The target was a bacterial DUF86 domain-containing protein: MPIEPDDVVLNKAAIIERSLRRVREEYAADPELRNFTHIDAMTLNIERACQAAIDLALHVVSVRHLGMPQSSGDAFKLLNRAGLLSVKISAAMSSMTGFRNIAVHEYQDLSLEVLHSIAEAGWLDLVAFCREMGVEIRI

The starting binder was a 116-residue nanobody: QLQLVESGGGLVQAGGSLRLSCTASGSAMGMGWFRQGPGKEREFVAVIRVDDGDTYYVDSVKGRFTISRDNAKNTLYLQMNSLKSEDTAVYYCAAWLDFFTLDRYWGKGTRVTVSS

Predicted complex (target, then binder):
């Protein structure tokens, strides 16, 4: 059953959209990931997009009374159990929370290969997440 | 253990076309193409999400290359038109089990040579 987005969902999706546009801009400026200024800006905007997706999921879990998530990744599982999020996107968003935790807490351990993967392909899963939550965003 | 087998590489004149194929032994979240030219680092070319068919291309190939997939045959394609000498490279098929981790598999590559 498709979800009707409220103002919080729309606001979080707009943050995802703006942050992913910035990720694309910064990656286009330094596609070999050799300039730390561009890498830092890109990484910050990936983290902002990921956090907004987590906040969106937590909001829907709360307003739909879907349970008490024990972690950010748990919020996406609760959405899947409720039929609001597909299995594959739920799993992808759970993996994204792992990356987000490294970007926030263990920045020195951040893999450039994973950054390449997100800038080249992973952002498509965040677009798909927004679509499943009822919002089409344009990058 | 996901296996990827590329085919379709060869020698082609500038302005010509080639179609690369990649057969996968299992399922993936996404599949794509990378290339490595002489003396250059491997670079991203294109990706397709398996479930919805969304695609993304590096700017240098937009309008000339088309990525597609036949779900029934579990086969990825790259149609390369209007080839330039700069497209000369070993082309690698890739499959992502997860875009946010290093769970990614590679084929052994197929060589494309574009002559003038």
């Amino acid at each position: 059953m498709p979800i009707e987005p409220d103002d919080v969902v729309l606001n979080k999706a707009a943050i995802i959209e703006r942050s992913l546009r910035r990720v694309r801009e910064e990656y286009a400026a330094d596609p070999e990931l050799r300039n730390f200024t561009h890498i830092d800006a890109m990484t910050l905007n990936i983290e902002r997009a990921c956090q907004a997706a987590i906040d969106l999921a937590l909001h829907v879990v709360s307003v739909r009374h879907l349970g008490m998530p024990q972690s950010s990744g748990d919020a996406f599982k609760l959405l899947n159990r409720a039929g609001l999020l597909s299995v594959k996107i739920s799993a992808a968003m759970s993996s994204m929370t792992g990356f987000r935790n490294i970007a926030v807490h263990e920045y020195q351990d951040l893999s450039l290969e994973v950054l390449h993967s997100i800038a080249e392909a992973g952002w498509l899963d965040l677009v798909a997440f927004c679509r499943e939550m009822g919002v089409e965003i344009r990058i | 253990q996901l296996q990827l087998v590329e085919s379709g590489g060869g020698l082609v004149q500038a302005g010509g076309s080639l179609r690369l194929s990649c057969t996968a032994s299992g399922s993936a979240m996404g599949m794509g193409w990378f290339r490595q030219g002489p003396g250059k680092e491997r670079e991203f070319v294109a990706v397709i999400r398996v479930d919805d068919g969304d695609t993304y291309y590096v700017d240098s190939v937009k309008g000339r290359f088309t990525i597609s997939r036949d779900n029934a045959k579990n086969t990825l394609y790259l149609q390369m038109n209007s080839l330039k000498s700069e497209d000369t490279a070993v082309y690698y098929c890739a499959a992502w089990l997860d875009f946010f981790t290093l769970d990614r598999y590679w084929g052994k590559g197929t060589r494309v040579t574009v002559s003038s």

The site was mostly helical. Its center ran from target Glu113 to Arg131, mixing small or nonpolar residues such as Ala121, Gly122 and Leu124 with charged ones such as Glu120 and Asp125. A second helical stretch of the target supplied Lys88, Ser95 and Met96, while Arg24 and the loop residue Arg34 also met the nanobody. Numbering is sequential along each chain and follows no antibody scheme.

Every structure and outcome here is a computed prediction, and none has been checked at the bench. Each candidate was made from the best design so far, the incumbent, and compared with it.

As a result of p.Asp51Trp, the first substitution in the binder, predicted affinity fell sharply. Asp51 had rested against target Lys88 and formed a salt bridge with it. With tryptophan there, the binder could not be placed reliably on the target, so lost charge and added bulk are both possible causes.

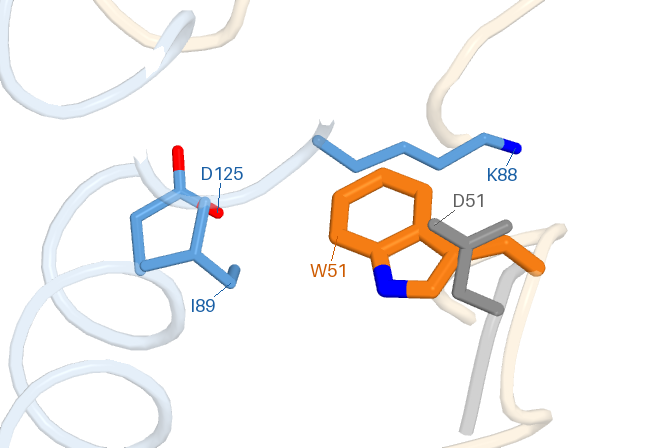
The p.Asp51Trp substitution near target Lys88, Ile89 and Asp125, with the old side chain in gray, the new one in orange and target residues in blue. Throughout, dashed lines are the polar contacts of just the one model drawn; the description keeps to bonds found in a majority of the models.

After p.Phe99Val, the binder was predicted to bind more loosely. Its Phe99 had lain across target Ala121, Gly122 and Asp125, with a backbone hydrogen bond to Ser117. Valine kept that bond and the contacts with the two small residues, but no longer reached Asp125. The shorter side chain probably covered too little of the helix.

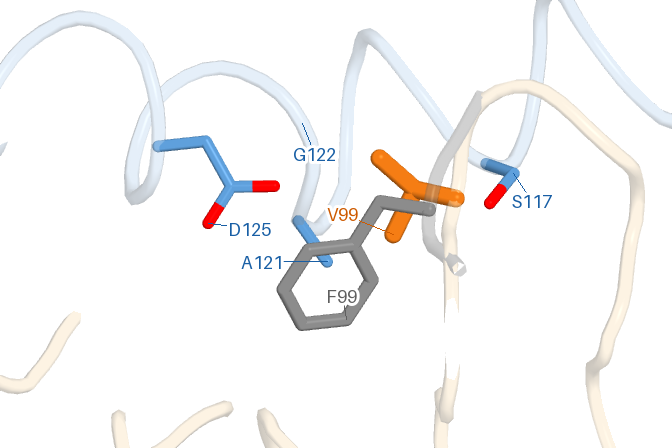
Binder p.Phe99Val beside target Ser117, Ala121, Gly122 and Asp125.

The modelled interface after p.Asp54Pro was far less stable. Binder Asp54 had formed a salt bridge with target Arg131, and the variant had no dependable docked arrangement. Proline cannot pair with a positive charge, and it also restricts the backbone, which may have disturbed the surrounding loop.

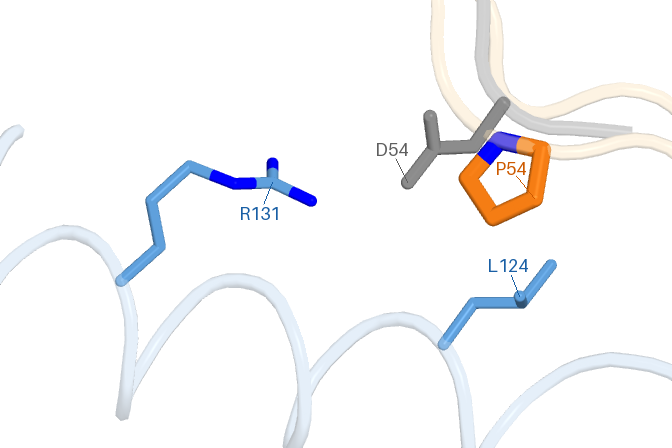
Binder p.Asp54Pro with target Leu124 and Arg131.

Once p.Asp98Ser was in place, the binder was predicted to hold the target much more loosely. Asp98 had made a hydrogen bond to target Ser95. Serine can form hydrogen bonds too, but it is shorter and uncharged, and may have been a poor stand-in. The variant's position on the target was too uncertain to check that idea.

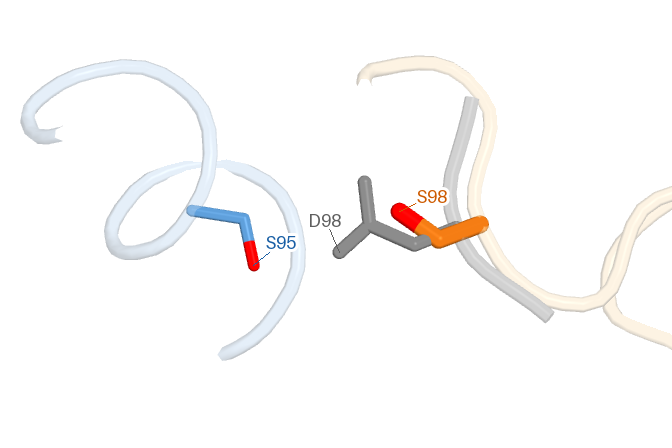
Binder p.Asp98Ser and target Ser95.

The p.Tyr56Trp mutant was expected to bind far less avidly than the incumbent. Tyr56 had leaned on target Arg24 and Trp123 and hydrogen-bonded to the arginine. No convincing complex emerged with tryptophan. Although still aromatic, it has a wider ring system and no hydroxyl, and either difference could have spoiled the fit.

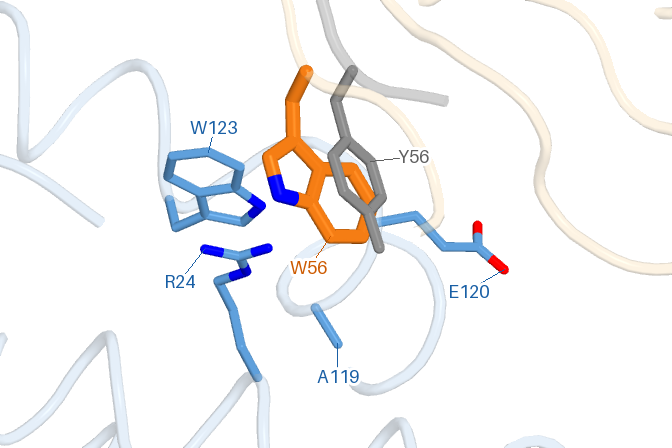
Binder p.Tyr56Trp among target Arg24, Ala119, Glu120 and Trp123.

As a result of p.Trp96Asn, computed affinity dropped steeply. Binder Trp96 had done two jobs, hydrogen-bonding to target Ser117 and covering Ala121. Asparagine retains a hydrogen bond donor but has much less reach and nonpolar surface. That may explain the loss, though the variant gave no trustworthy pose to inspect.

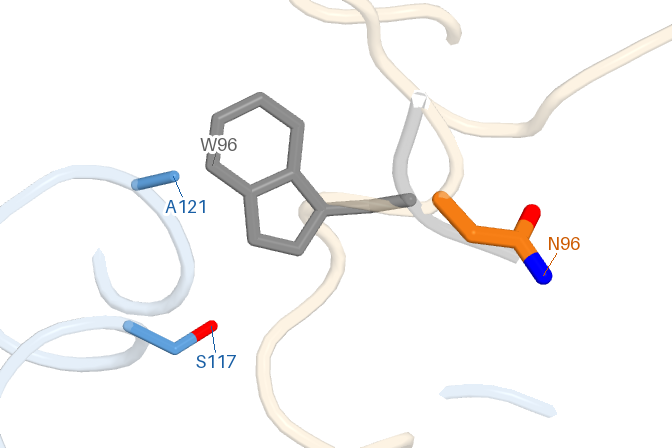
Binder p.Trp96Asn laid onto the earlier design's pose, with target Ser117 and Ala121.

After p.Arg104Glu, the binder was expected to bind far more loosely. Arg104 had only grazed target Glu113, Ser117 and Glu120, and the variant could not be docked with confidence. Two of those neighbors are acidic, so reversing the charge plausibly turned attraction into repulsion. Charges can act on each other without close packing.

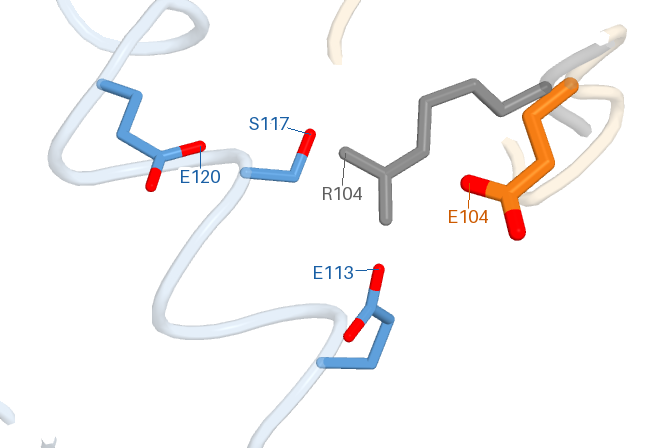
Binder p.Arg104Glu laid onto the earlier design's pose, near target Glu113, Ser117 and Glu120.

The interface after p.Leu102Gly was predicted to be much more stable. Leu102 had pressed against target Glu113 and Val114, whereas glycine merely brushed those two and Ser117. The contacts alone do not explain the gain. Removing the side chain may have relieved crowding, or glycine's flexible backbone may have let the loop settle more comfortably. This candidate replaced the starting design as the incumbent.

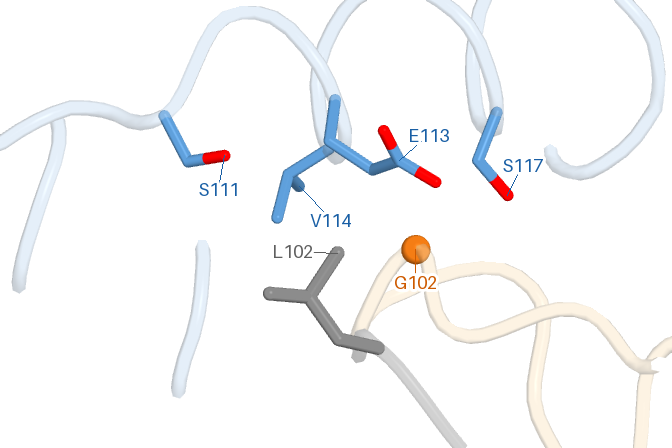
Binder p.Leu102Gly beside target Ser111, Glu113, Val114 and Ser117.

Once p.Trp96Phe was added to that design, the modelled binder held the target far more loosely. Phenylalanine still covered target Ala121, but it has no ring NH, and the hydrogen bond to Ser117 disappeared. Together with the asparagine result, this suggested that the position needed both a large ring and a well-placed donor.

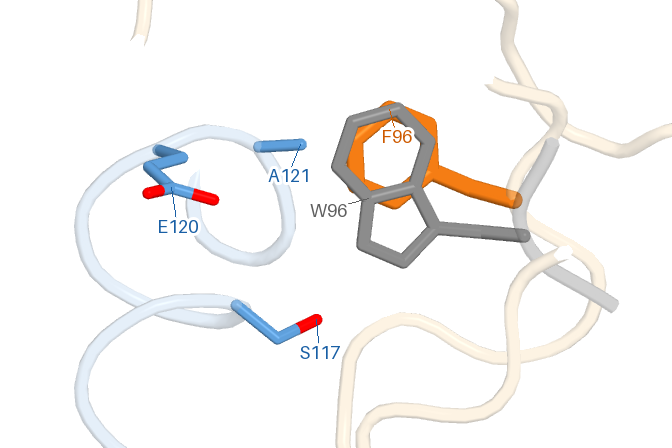
Binder p.Trp96Phe with target Ser117, Glu120 and Ala121.

The p.Asp51Glu mutant was expected to bind about as well as the incumbent. Glutamate preserved the salt bridge to target Lys88, although it did not nestle against the lysine as aspartate had. Charge therefore seemed to matter more than exact length. With no clear gain, the incumbent kept Asp51.

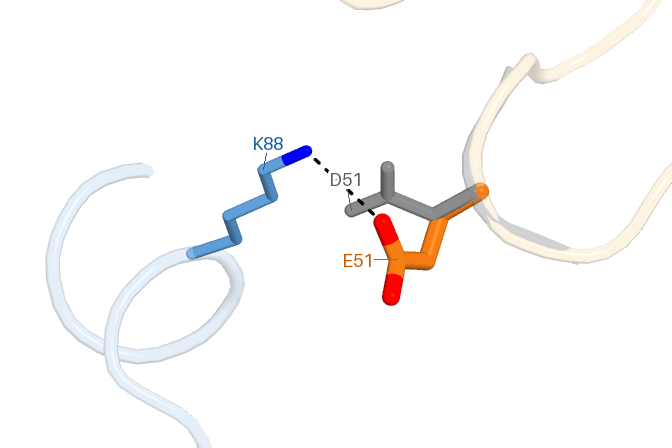
Binder p.Asp51Glu and target Lys88.

As a result of p.Met29Phe, predicted affinity decreased greatly. In the incumbent, Met29 made only glancing contact with target Lys88, Ala92 and Asp125, and phenylalanine did the same, so the contacts offered no explanation. One possibility is that a rigid, nonpolar ring sat poorly beside two charged residues.

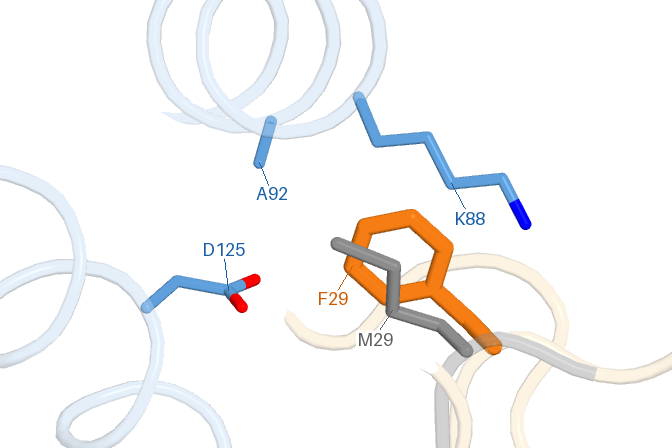
Binder p.Met29Phe near target Lys88, Ala92 and Asp125.

After p.Asp51Tyr, the binder was predicted to bind much more loosely. Tyrosine lay against target Lys88 and Ile89 but gave up the salt bridge. Elsewhere, binder Phe100 gained contact with target Phe99, and binder Arg49 gained a hydrogen bond to the backbone of target Leu124 while coming close to the like charge of Arg131. Both aromatic replacements at position 51 had now fared badly where glutamate was tolerated, pointing to the negative charge as the useful feature.

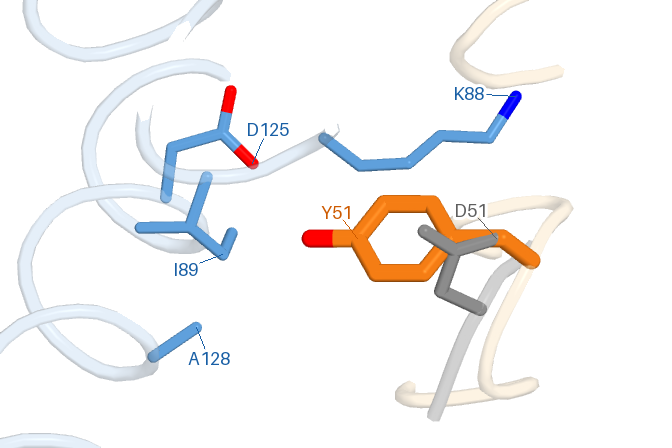
Binder p.Asp51Tyr among target Lys88, Ile89, Asp125 and Ala128.

The computed interface after p.Phe100Val was far less stable. Binder Phe100 had fitted against target Ser95, Met96, Ile118 and Gly122, spanning both helical stretches. Valine kept Ser95 and Met96 and picked up the target's Phe99, but lost Ile118 and Gly122. It was apparently too small to engage both sides at once.

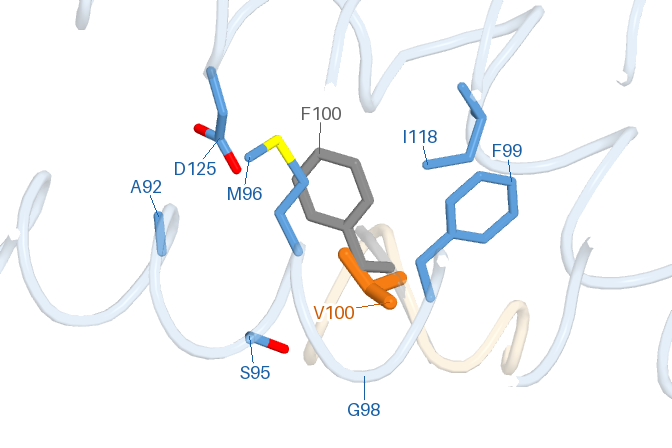
Binder p.Phe100Val with target residues including Ser95, Met96, Phe99 and Ile118.

Once p.Gly102Arg was introduced, the binder was predicted to grip the target more loosely. Arginine only skimmed target Val114 and Ser117 and formed no salt bridge with Glu113. Instead, binder Asp103 came up against that glutamate, bringing two negative charges together. Since leucine had also done worse than glycine, a large side chain here may have forced the loop into a less favorable arrangement.

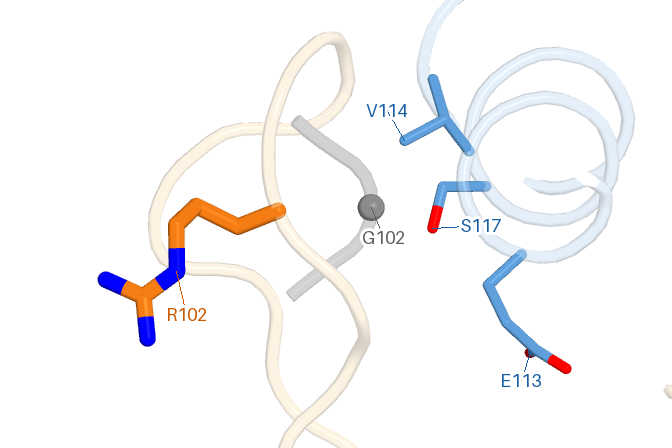
Binder p.Gly102Arg beside target Glu113, Val114 and Ser117.

The p.Phe100Trp mutant was expected to bind more avidly than the incumbent. Tryptophan retained the contacts with target Ser95, Met96, Ile118 and Gly122 and extended to the target's Cys50, Phe99, Asp125 and Leu126. It also hydrogen-bonded to Asp125. The order of valine, phenylalanine and tryptophan suggested a largely nonpolar pocket that rewarded fuller occupation, with an acid placed to receive the indole NH. This candidate became the incumbent, carrying both Gly102 and Trp100.

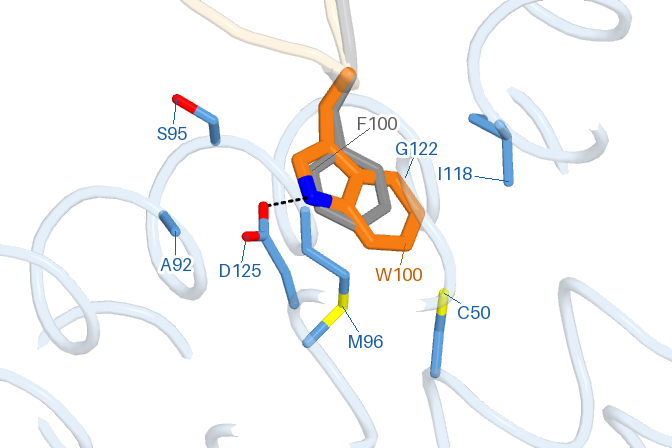
Binder p.Phe100Trp with target residues including Cys50, Ser95, Met96, Ile118, Gly122 and Asp125.

As a result of p.Asp54Trp, modelled affinity fell a long way. Tryptophan found nonpolar contacts on target Leu124 and Val127, but the salt bridge to Arg131 was gone. Proline had removed the same charge with a similar outcome, so the ion pair was probably worth more than the new packing.

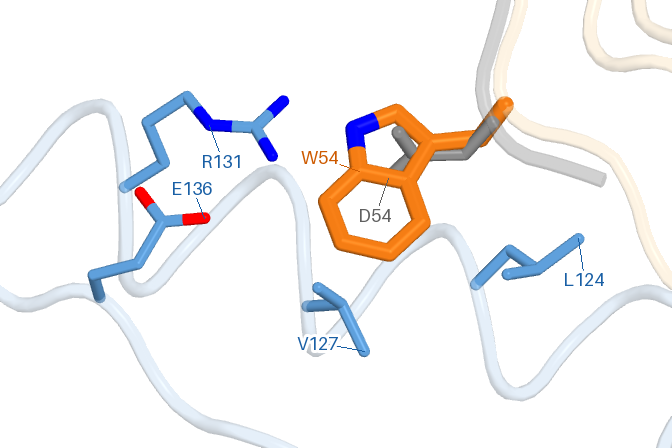
Binder p.Asp54Trp near target Leu124, Val127, Arg131 and Glu136.

After p.Arg49Ile, the binder was expected to bind far more weakly. Arg49 had both rested on target Leu124 and formed a salt bridge with Asp125. Isoleucine kept only the leucine contact, and binder Tyr56 also lost its contact with target Glu120. Arginine seemed to suit this mixed surface because it combines a hydrocarbon stem with a charged tip.

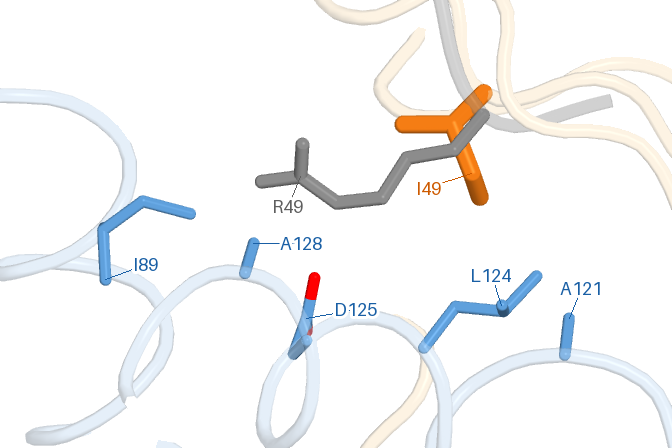
Binder p.Arg49Ile among target Ile89, Ala121, Leu124, Asp125 and Ala128.

The interface after p.Met29His was predicted to be more stable. Methionine had made only faint contact with target Lys88 and Asp125, whereas histidine sat against Asp125 and hydrogen-bonded to it. Phenylalanine had done poorly here, so the benefit probably came from histidine's polar nitrogens more than from having a ring. The substitution was kept.

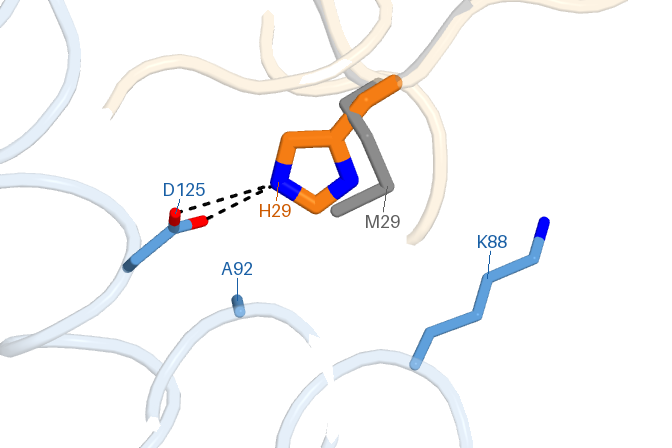
Binder p.Met29His near target Lys88, Ala92 and Asp125.

That candidate was the best overall. It combined p.Met29His, p.Phe100Trp and p.Leu102Gly, ranked far above the starting design and had a confidently predicted interface.

Its sequence was: QLQLVESGGGLVQAGGSLRLSCTASGSAHGMGWFRQGPGKEREFVAVIRVDDGDTYYVDSVKGRFTISRDNAKNTLYLQMNSLKSEDTAVYYCAAWLDFWTGDRYWGKGTRVTVSS

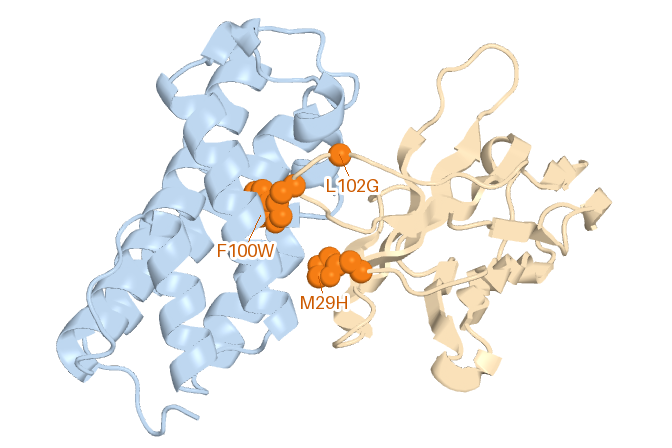
The whole final complex, with the target in pale blue, the binder in pale orange and the side chains that differ from the start as orange spheres.

For this target, the predictions favored an aromatic center in the binder. Trp100 filled the space between the two helical stretches, Phe99 covered target Ala121 and Gly122, and Trp96 combined packing with a hydrogen bond to target Ser117. Nearby, binder position 102 did best as glycine. Target Asp125 was a shared polar partner, taking hydrogen bonds from binder His29 and Trp100 and a salt bridge from Arg49.

Around that center, the predictions favored matched charges: an acid at binder position 51 for target Lys88, aspartate at 54 for target Arg131, and arginine at 104, which formed a salt bridge with target Glu120 in the final complex. They also favored keeping binder Asp98 opposite target Ser95, and binder Tyr56 against target Arg24 and Trp123, although only one alternative was tried for each. The changes to avoid were trading salt bridges for nonpolar bulk, shrinking the central aromatics, placing an acid near target Glu113 and Glu120, and giving the binder a nonpolar ring at 29 or a large side chain at 102.